Antibody mutations against the biotin carboxyl carrier protein

The surface covered by this antibody Fv was a patch of strands and loops on the biotin carboxyl carrier protein of acetyl-CoA carboxylase. It was rich in aspartate and glutamate, with arginines and nonpolar side chains scattered among them. All structures here were computed, so every effect on binding is a prediction rather than a measurement.

Target sequence: MAEIQSPLPGVFYRRPSPDKDPFVRDGDPVETGQVIGLIEVMKQFSEVQADTAGTLRAFEVEDGDMVNPGDVIAVVTES

Starting antibody: VH: QITLKESGPTLVKPTQTLTLTCTVSGFDLSKIRVHWIRQPPGKALEWLGVILRRGSTKYNAAFMSRLTITKDNSKNQVVLTMNNMDPVDTATYYCARLILTPPDEDYWGQGTLVTVSS VL: DIQMTQSPSSLSASVGDRVTITCKASQDIRNFLAWYQQKPGKAPKLLIYDASSRATGVPDRFSGSGYGTDFTFTISSLQPEDIATYFCQQSYDGKATFGQGTKLEIK

Backbone model:
């Protein structure tokens, strides 16, 4: 089991914009390098990527949640 | 050993607010998610909601208007608040840590019966 | 929310019988399906997770199968101690939605 951690402080978003579907949902398959969310820092956005392939079991944060570096964003069961 | 234990009132009058506390022992609450599930006598299990490691919550849509789950990691406590109780809310209330992936294990509290009547 | 429809609602069988219980999800939940056993006055006990994996210490007469929307739980040879209510539970959306339950009795 792997934990995807926030690389940056900021506001976490599960989707590219409020009108769009999430990048991935709890239970979706993910590939290494796949974007799973964004972190907004001072109106600039950085991608959060899966660092392993597998199943995204659960997100630990939701849209608009504040995160710090090292905070667990999601749990992945590696394939 | 890891345990969860529900505590709070066993009798509540209609319209009152129920507050239940789940005390987690033998585990760091900041590293787990905790669910609340209830069961009316002789009926099915009803999932109420979950509080995630970081304090975000998800709720059953049927209860979300009157349900709040909070926690205090320093006290290893999770608190369920349910407003405007009604006799149909009479149930055994459980807090639980449900398996997410191996090597995780299920841990359920013993449950507490809450009766809603005048 | 995802809904879980479980059937039958009750079931009567003899010791040694094969018992089958089914659960249907309102949408694709992949293998995010668990089976629980609950005896009167007790909290539910996990038997099967990820549709087909037995939890630690669960006898091999208990099994599960399915993927997507249709799931089956089987007791290969019913024992007297298996009298209980059985629930399926999905976790695909990060929630924990339960089926209505199947009350199993020995005749």
């Amino acid at each position: 089991m792997a934990e995807i951690q926030s690389p940056l402080p900021g506001v976490f978003y599960r989707r590219p914009s409020p009108d769009k579907d999430p990048f991935v949902r709890d239970g979706d398959p993910v590939e290494t390098g796949q974007v799973i969310g964004l972190i907004e820092v001072m109106k600039q956005f950085s991608e959060v990527q899966a660092d392993t392939a597998g199943t995204l079991r659960a997100f630990e944060v939701e849209d608009g949640d504040m995160v710090n570096p090292g905070d667990v964003i999601a749990v992945v069961t590696e394939s | 050993q890891i345990t969860l234990k529900e505590s709070g009132p066993t009798l509540v009058k209609p319209t009152q607010t129920l507050t239940l506390t789940c005390t987690v022992s033998g585990f760091d609450l900041s590293k787990i998610r905790v669910h609340w599930i209830r069961q009316p006598p002789g009926k099915a299990l009803e999932w109420l909601g979950v509080i995630l490691r970081r304090g975000s919550t998800k709720y059953n849509a049927a209860f979300m208007s009157r349900l709040t789950i909070t926690k205090d990691n320093s006290k290893n406590q999770v608190v369920l608040t349910m407003n405007n109780m009604d006799p149909v809310d009479t149930a055994t209330y459980y807090c639980a840590r449900l398996i997410l992936t191996p090597p995780d294990e299920d841990y359920w509290g013993q449950g507490t019966l809450v009766t809603v009547s005048s | 929310d995802i809904q879980m429809t479980q059937s039958p609602s009750s079931l009567s069988a003899s010791v040694g019988d094969r018992v089958t219980i089914t659960c249907k999800a309102s949408q694709d939940i992949r293998n995010f399906l668990a089976w629980y056993q609950q005896k009167p006055g007790k909290a539910p006990k996990l038997l099967i997770y990820d549709a087909s994996s037995r939890a630690t210490g669960v006898p091999d007469r208990f099994s599960g199968s399915g993927y997507g929307t249709d799931f089956t739980f089987t007791i290969s040879s019913l024992q007297p101690e298996d009298i209980a209510t059985y629930f399926c539970q999905q976790s695909y959306d990060g929630k924990a939605t339960f089926g209505q339950g199947t009350k199993l009795e020995i005749k």

Residues are numbered sequentially along each chain, not by an antibody convention. Each mutant was made from, and compared with, the best design so far, called the template.

The first mutant changed heavy-chain arginine 33 to serine, and the prediction was that the target would be held more weakly. In the template, this CDR-H1 arginine formed a salt bridge with target Glu60 and a hydrogen bond to the backbone of target Phe59. The mutant could not be placed reliably on the target, but a short, neutral serine would probably have lost both interactions.

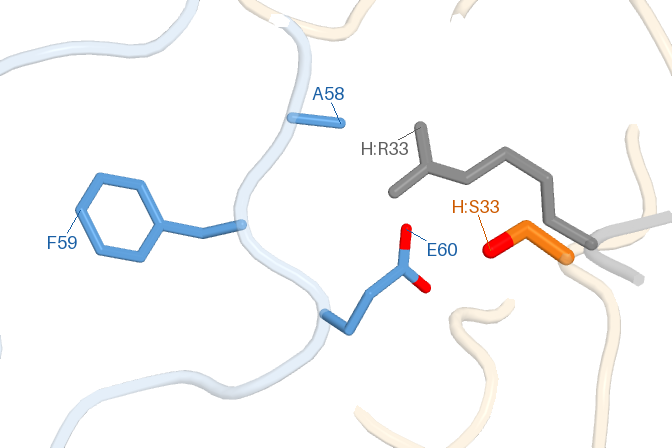
Heavy-chain arginine 33 to serine, with the old side chain in gray, the new one in orange, and target Ala58, Phe59 and Glu60 in blue. Throughout, dashed lines are the polar contacts of just the one model drawn; the discussion ignores those that don't recur across predictions.

With light-chain aspartate 50 changed to tyrosine, the modeled antibody held the target less firmly. The aspartate, in CDR-L2, had paired with target Arg57, a positive charge on this largely acidic surface. The mutant's binding position was uncertain, though trading a complementary charge for a bulky neutral ring was a likely cause of the decline.

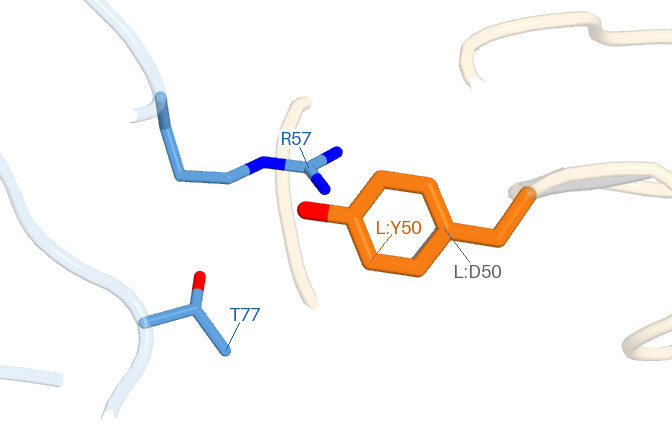
Light-chain aspartate 50 to tyrosine, overlaid on the template's pose, with target Arg57 and Thr77.

The next mutation modeled was light-chain tyrosine 92 to asparagine, and it appeared to impair binding. This CDR-L3 tyrosine had rested against target Gly27 and hydrogen-bonded to target Asp28. No dependable arrangement emerged for the mutant. Asparagine can form hydrogen bonds too, but it presumably lacked the reach and broad face to cover this loop.

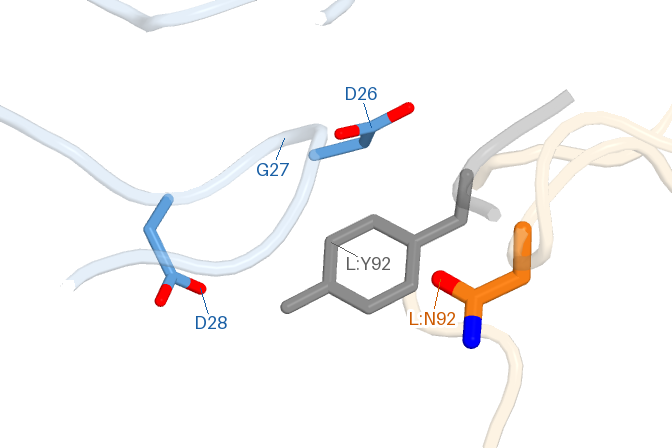
Light-chain tyrosine 92 to asparagine, beside target Asp26, Gly27 and Asp28.

With light-chain arginine 30 mutated to serine, the antibody was predicted to grip the target worse. From CDR-L1, the arginine had engaged the same target loop through a salt bridge to Asp28 and a hydrogen bond to the Gly27 backbone. Serine's contacts could not be established, but the loss of both length and positive charge offered a plausible explanation.

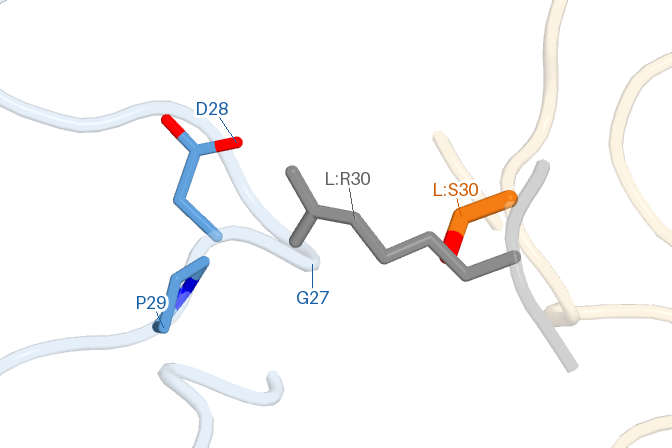
Light-chain arginine 30 to serine, near target Gly27, Asp28 and Pro29.

Consider heavy-chain arginine 54 to tyrosine. It greatly helped predicted binding. The arginine, in CDR-H2, had formed a salt bridge with target Asp71. Tyrosine gave up that charge pair but still lay against Asp71, and it added packing against target Val72 and a hydrogen bond to that valine's backbone. Neighboring heavy-chain Arg53 also reached the valine. A few contacts disappeared elsewhere, including a salt bridge from heavy-chain Lys58 to target Asp26, which suggested that covering this partly nonpolar spot was worth more than the lost charge pairs. This mutant became the template.

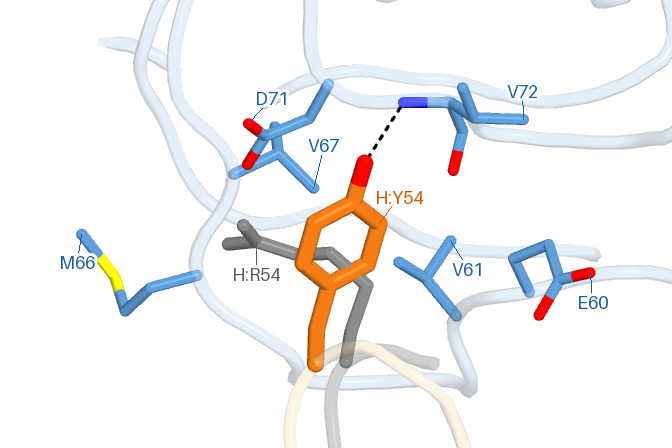
Heavy-chain arginine 54 to tyrosine, among target residues including Glu60, Val61, Asp71 and Val72.

If heavy-chain tyrosine 54 to asparagine were adopted, the target was expected to be held much more weakly. The modeling did not settle on a trustworthy complex. A small polar amide probably could not replace the ring's packing against target Asp71 and Val72, and the tyrosine stayed.

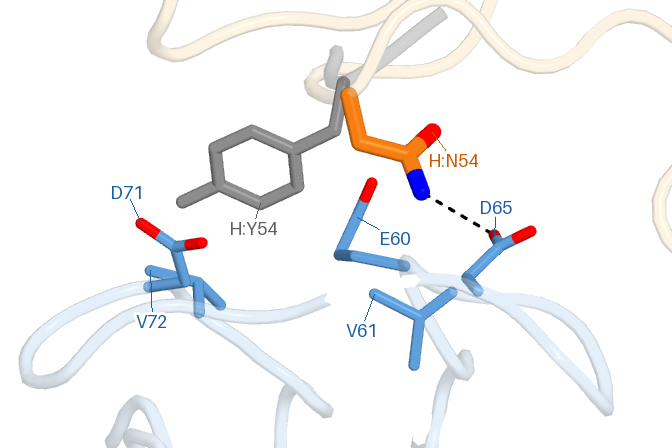
Heavy-chain tyrosine 54 to asparagine, with target Glu60, Val61, Asp65, Asp71 and Val72.

With heavy-chain arginine 33 changed to tyrosine, the antibody held the target far less firmly in the prediction. As with serine, the new contacts were uncertain. Since neither a small nor a large neutral residue substituted for arginine, the position seemed to depend on its charged tip, which could engage target Glu60 and the Phe59 backbone together.

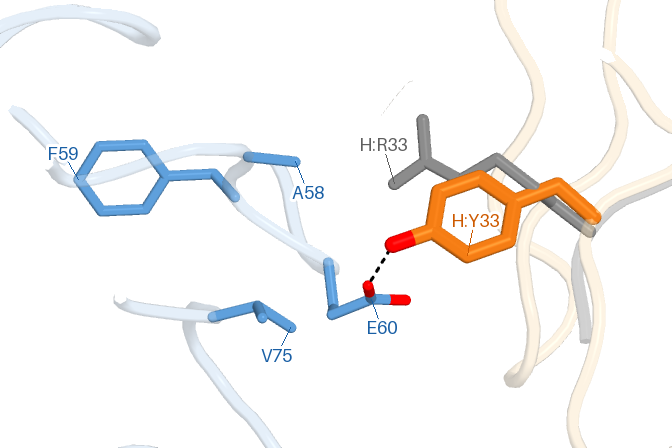
Heavy-chain arginine 33 to tyrosine, with target Ala58, Phe59, Glu60 and Val75.

Light-chain phenylalanine 32 to tyrosine was modeled next, and it appeared to weaken binding. The phenylalanine, in CDR-L1, lay against target Gly27 and Arg57. Tyrosine kept those contacts, touched target Thr55 and hydrogen-bonded to the Gly27 backbone, as light-chain Arg30 also did in this mutant. These added contacts did not explain the decline.

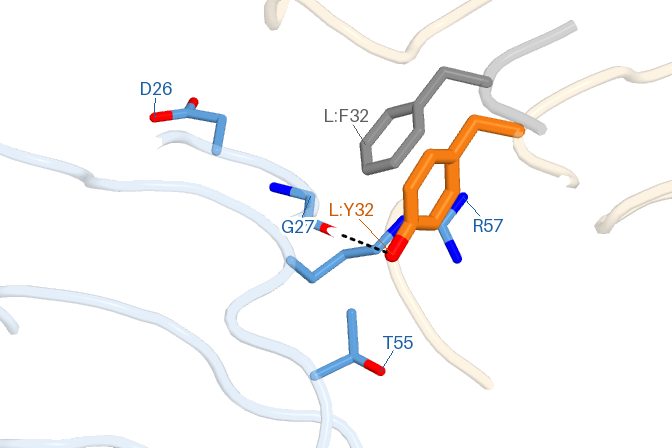
Light-chain phenylalanine 32 to tyrosine, with target Asp26, Gly27, Thr55 and Arg57.

With light-chain phenylalanine 32 mutated to tryptophan, the computed grip on the target was far worse. Tryptophan met the same target residues, Gly27 and Arg57, so again the contacts gave no clear reason. Both replacements were larger than phenylalanine and carried a polar group, hinting that the site preferred a compact, wholly nonpolar ring.

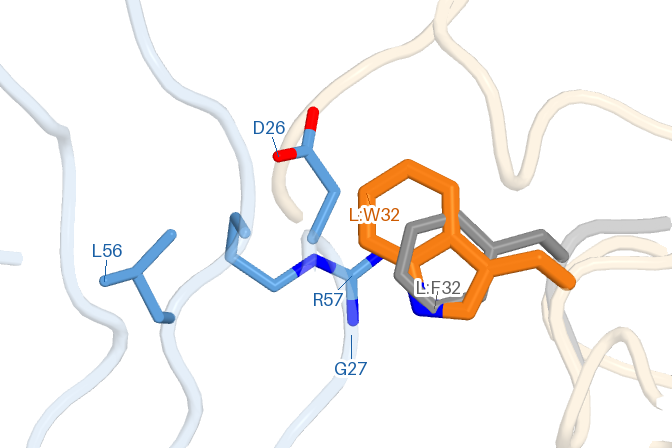
Light-chain phenylalanine 32 to tryptophan, with target Asp26, Gly27, Leu56 and Arg57.

Next came heavy-chain serine 56 to tyrosine. It hurt predicted binding. The serine, in CDR-H2, had hydrogen-bonded to target Asp65, whereas tyrosine leaned on target Glu62. Heavy-chain Leu52 and Tyr54 gained contact with target Glu60, but the extra packing apparently did not make up for losing the polar link to Asp65.

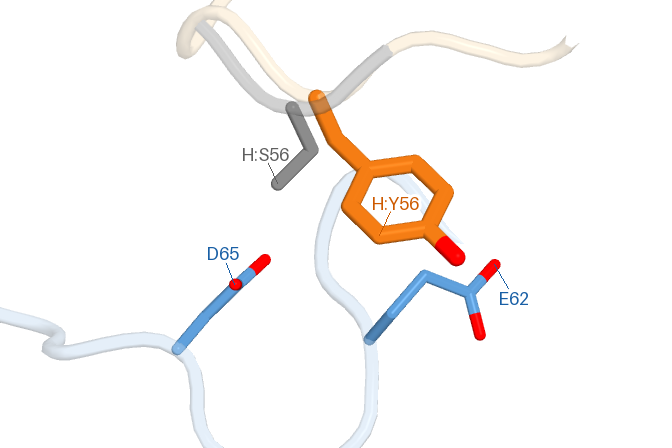
Heavy-chain serine 56 to tyrosine, beside target Glu62 and Asp65.

If heavy-chain serine 56 to arginine were adopted, the target was expected to be held more tightly. Like tyrosine, arginine lay against target Glu62 and came with the same added packing at target Glu60. It also formed a salt bridge with target Asp65 and a hydrogen bond to the backbone of target Asp63. The comparison pointed to these polar interactions, well suited to an acidic loop, as the source of the gain. Heavy-chain Arg56 joined Tyr54 in the template.

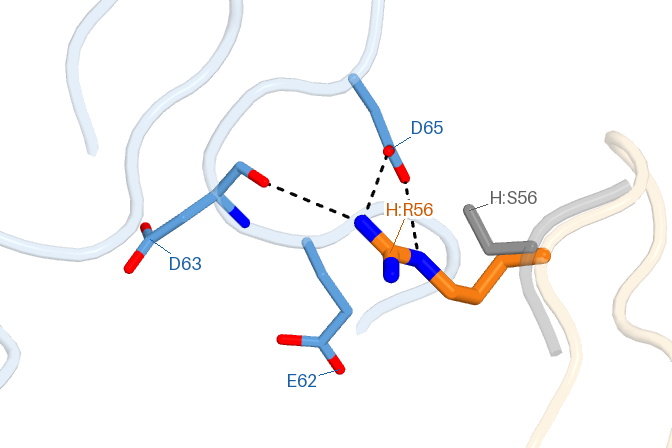
Heavy-chain serine 56 to arginine, beside target Glu62, Asp63 and Asp65.

With heavy-chain proline 102 changed to methionine, the modeled antibody held the target much less firmly. Either residue only grazed target Met1, but the mutant lost the hydrogen bond from the backbone of heavy-chain Leu100 to target Arg57. Proline restricts backbone motion, so it may have held CDR-H3 in a shape that let its neighbors make contact.

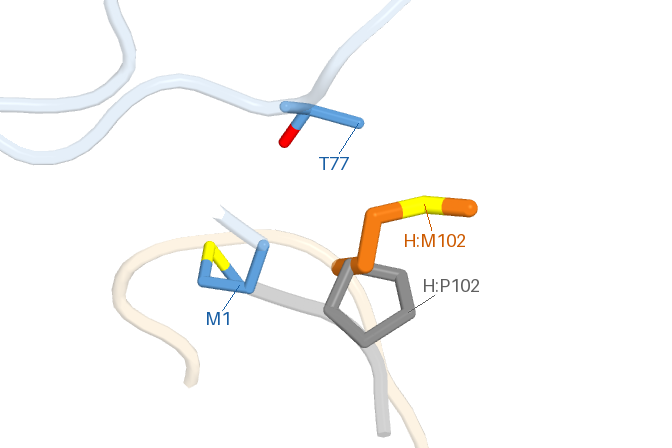
Heavy-chain proline 102 to methionine, near target Met1 and Thr77.

When light-chain serine 91 to aspartate was modeled, it appeared to leave binding essentially unaffected. This CDR-L3 serine had hardly reached target Arg57, while aspartate made both a salt bridge and a backbone hydrogen bond to it. Heavy-chain Thr101 also gained a hydrogen bond to target Thr77. The cost of stripping water from a new charge may have canceled these gains, especially as light-chain Asp50 already paired with that arginine. The template kept its serine.

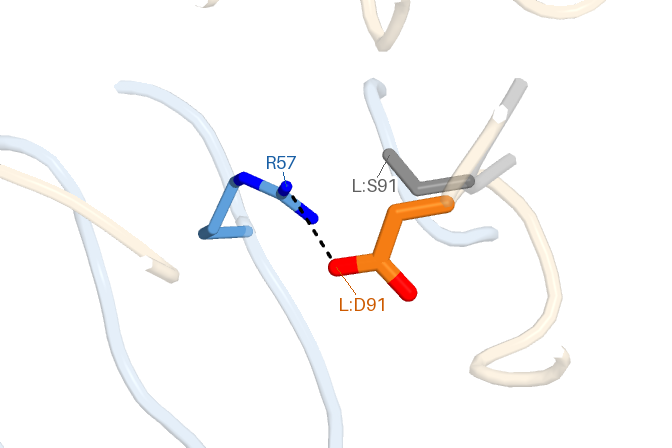
Light-chain serine 91 to aspartate, beside target Arg57.

With light-chain aspartate 93 mutated to glutamate, the antibody was predicted to grip the target far better. The aspartate, also in CDR-L3, had made no consistent contact. Glutamate, longer by one methylene group, formed a salt bridge with target Arg14, lay along target Arg25 and Asp26, and made hydrogen bonds with Asp26 involving the backbone of each partner. Its extra reach apparently outweighed both its closeness to the like charges of target Asp26 and Glu62 and the loss of packing between light-chain Arg30 and target Gly27. The mutation was carried into the template.

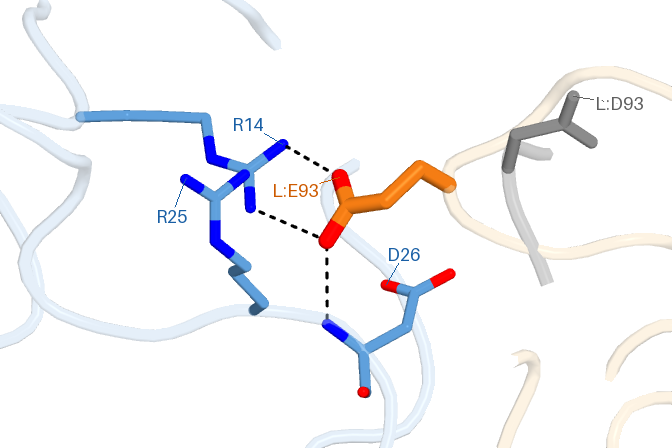
Light-chain aspartate 93 to glutamate, with target Arg14, Arg25 and Asp26.

Were heavy-chain tyrosine 54 to asparagine adopted in this updated template, the target was expected to be held more weakly. By now the ring covered target Glu60, Val61, Asp71 and Val72. Asparagine exchanged all of that, and the bond to the Val72 backbone, for a hydrogen bond to target Asp65. A polar contact seemed a poor substitute for broad packing here.

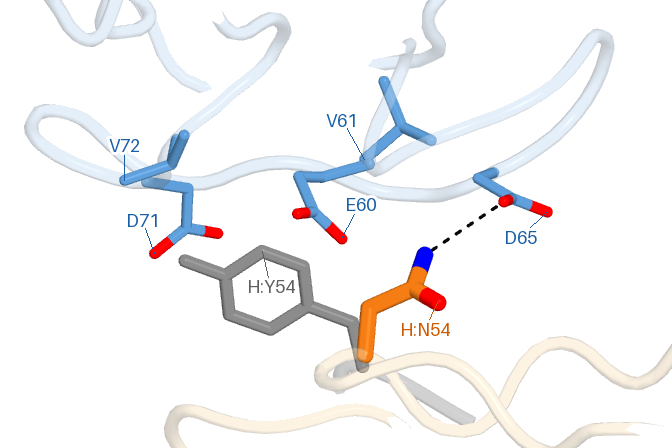
Heavy-chain tyrosine 54 to asparagine, among target Glu60, Val61, Asp65, Asp71 and Val72.

With heavy-chain tyrosine 54 changed to leucine, the antibody held the target about as firmly in the prediction. Leucine fitted against target Val61 and Asp71 without hydrogen-bonding to Val72. Elsewhere, light-chain Arg30 gained hydrogen bonds to the backbone of target Asp26 and Gly27, while heavy-chain Thr101 lost contact with target Val75. Set beside arginine and asparagine, leucine suggested that nonpolar bulk mattered more here than aromaticity or a hydroxyl group. The template retained tyrosine.

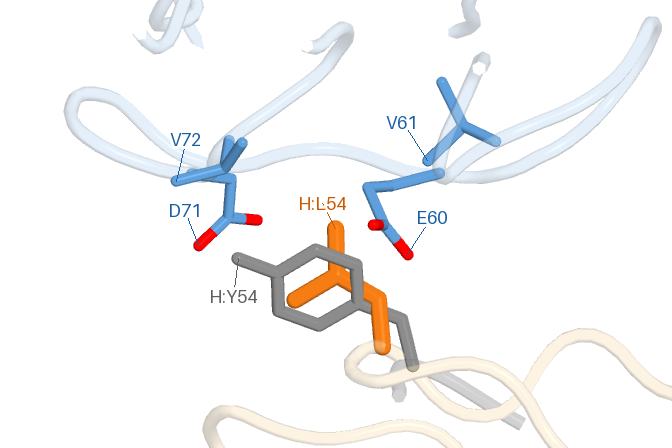
Heavy-chain tyrosine 54 to leucine, with target Glu60, Val61, Asp71 and Val72.

The best design overall combined heavy-chain arginine 54 to tyrosine, heavy-chain serine 56 to arginine and light-chain aspartate 93 to glutamate. It was predicted to bind far better than the starting antibody, and its interface was modeled with confidence.

Final antibody: VH: QITLKESGPTLVKPTQTLTLTCTVSGFDLSKIRVHWIRQPPGKALEWLGVILRYGRTKYNAAFMSRLTITKDNSKNQVVLTMNNMDPVDTATYYCARLILTPPDEDYWGQGTLVTVSS VL: DIQMTQSPSSLSASVGDRVTITCKASQDIRNFLAWYQQKPGKAPKLLIYDASSRATGVPDRFSGSGYGTDFTFTISSLQPEDIATYFCQQSYEGKATFGQGTKLEIK

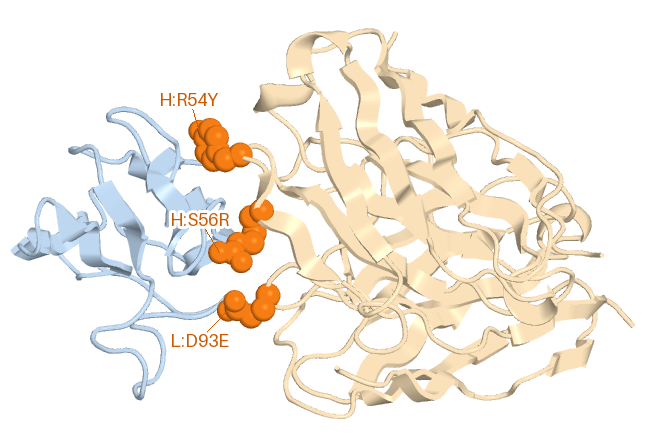
The whole final complex, with the target in pale blue, the antibody in pale orange and the side chains that differ from the start as orange spheres.

Taken together, the predictions favored long, positive side chains facing the target's acids: heavy-chain Arg33 at Glu60, heavy-chain Arg56 at Asp65 and light-chain Arg30 at Asp28. Heavy-chain Arg53 and Lys58 formed similar pairs but were never varied. The target's arginines were best met by acids able to reach them, with light-chain Asp50 at Arg57 and light-chain Glu93 at Arg14. For packing, the models preferred tyrosine or leucine at heavy-chain position 54, phenylalanine at light-chain position 32 and tyrosine at light-chain position 92, with heavy-chain Pro102 probably supporting its loop.

The predictions argued against neutralizing the charged residues at heavy-chain position 33 and light-chain positions 30 and 50, replacing the packing tyrosines with asparagine, enlarging light-chain Phe32, placing tyrosine at heavy-chain position 56 or giving up the proline. A second acid facing target Arg57 brought no clear benefit, so added contacts alone were not enough to expect tighter binding.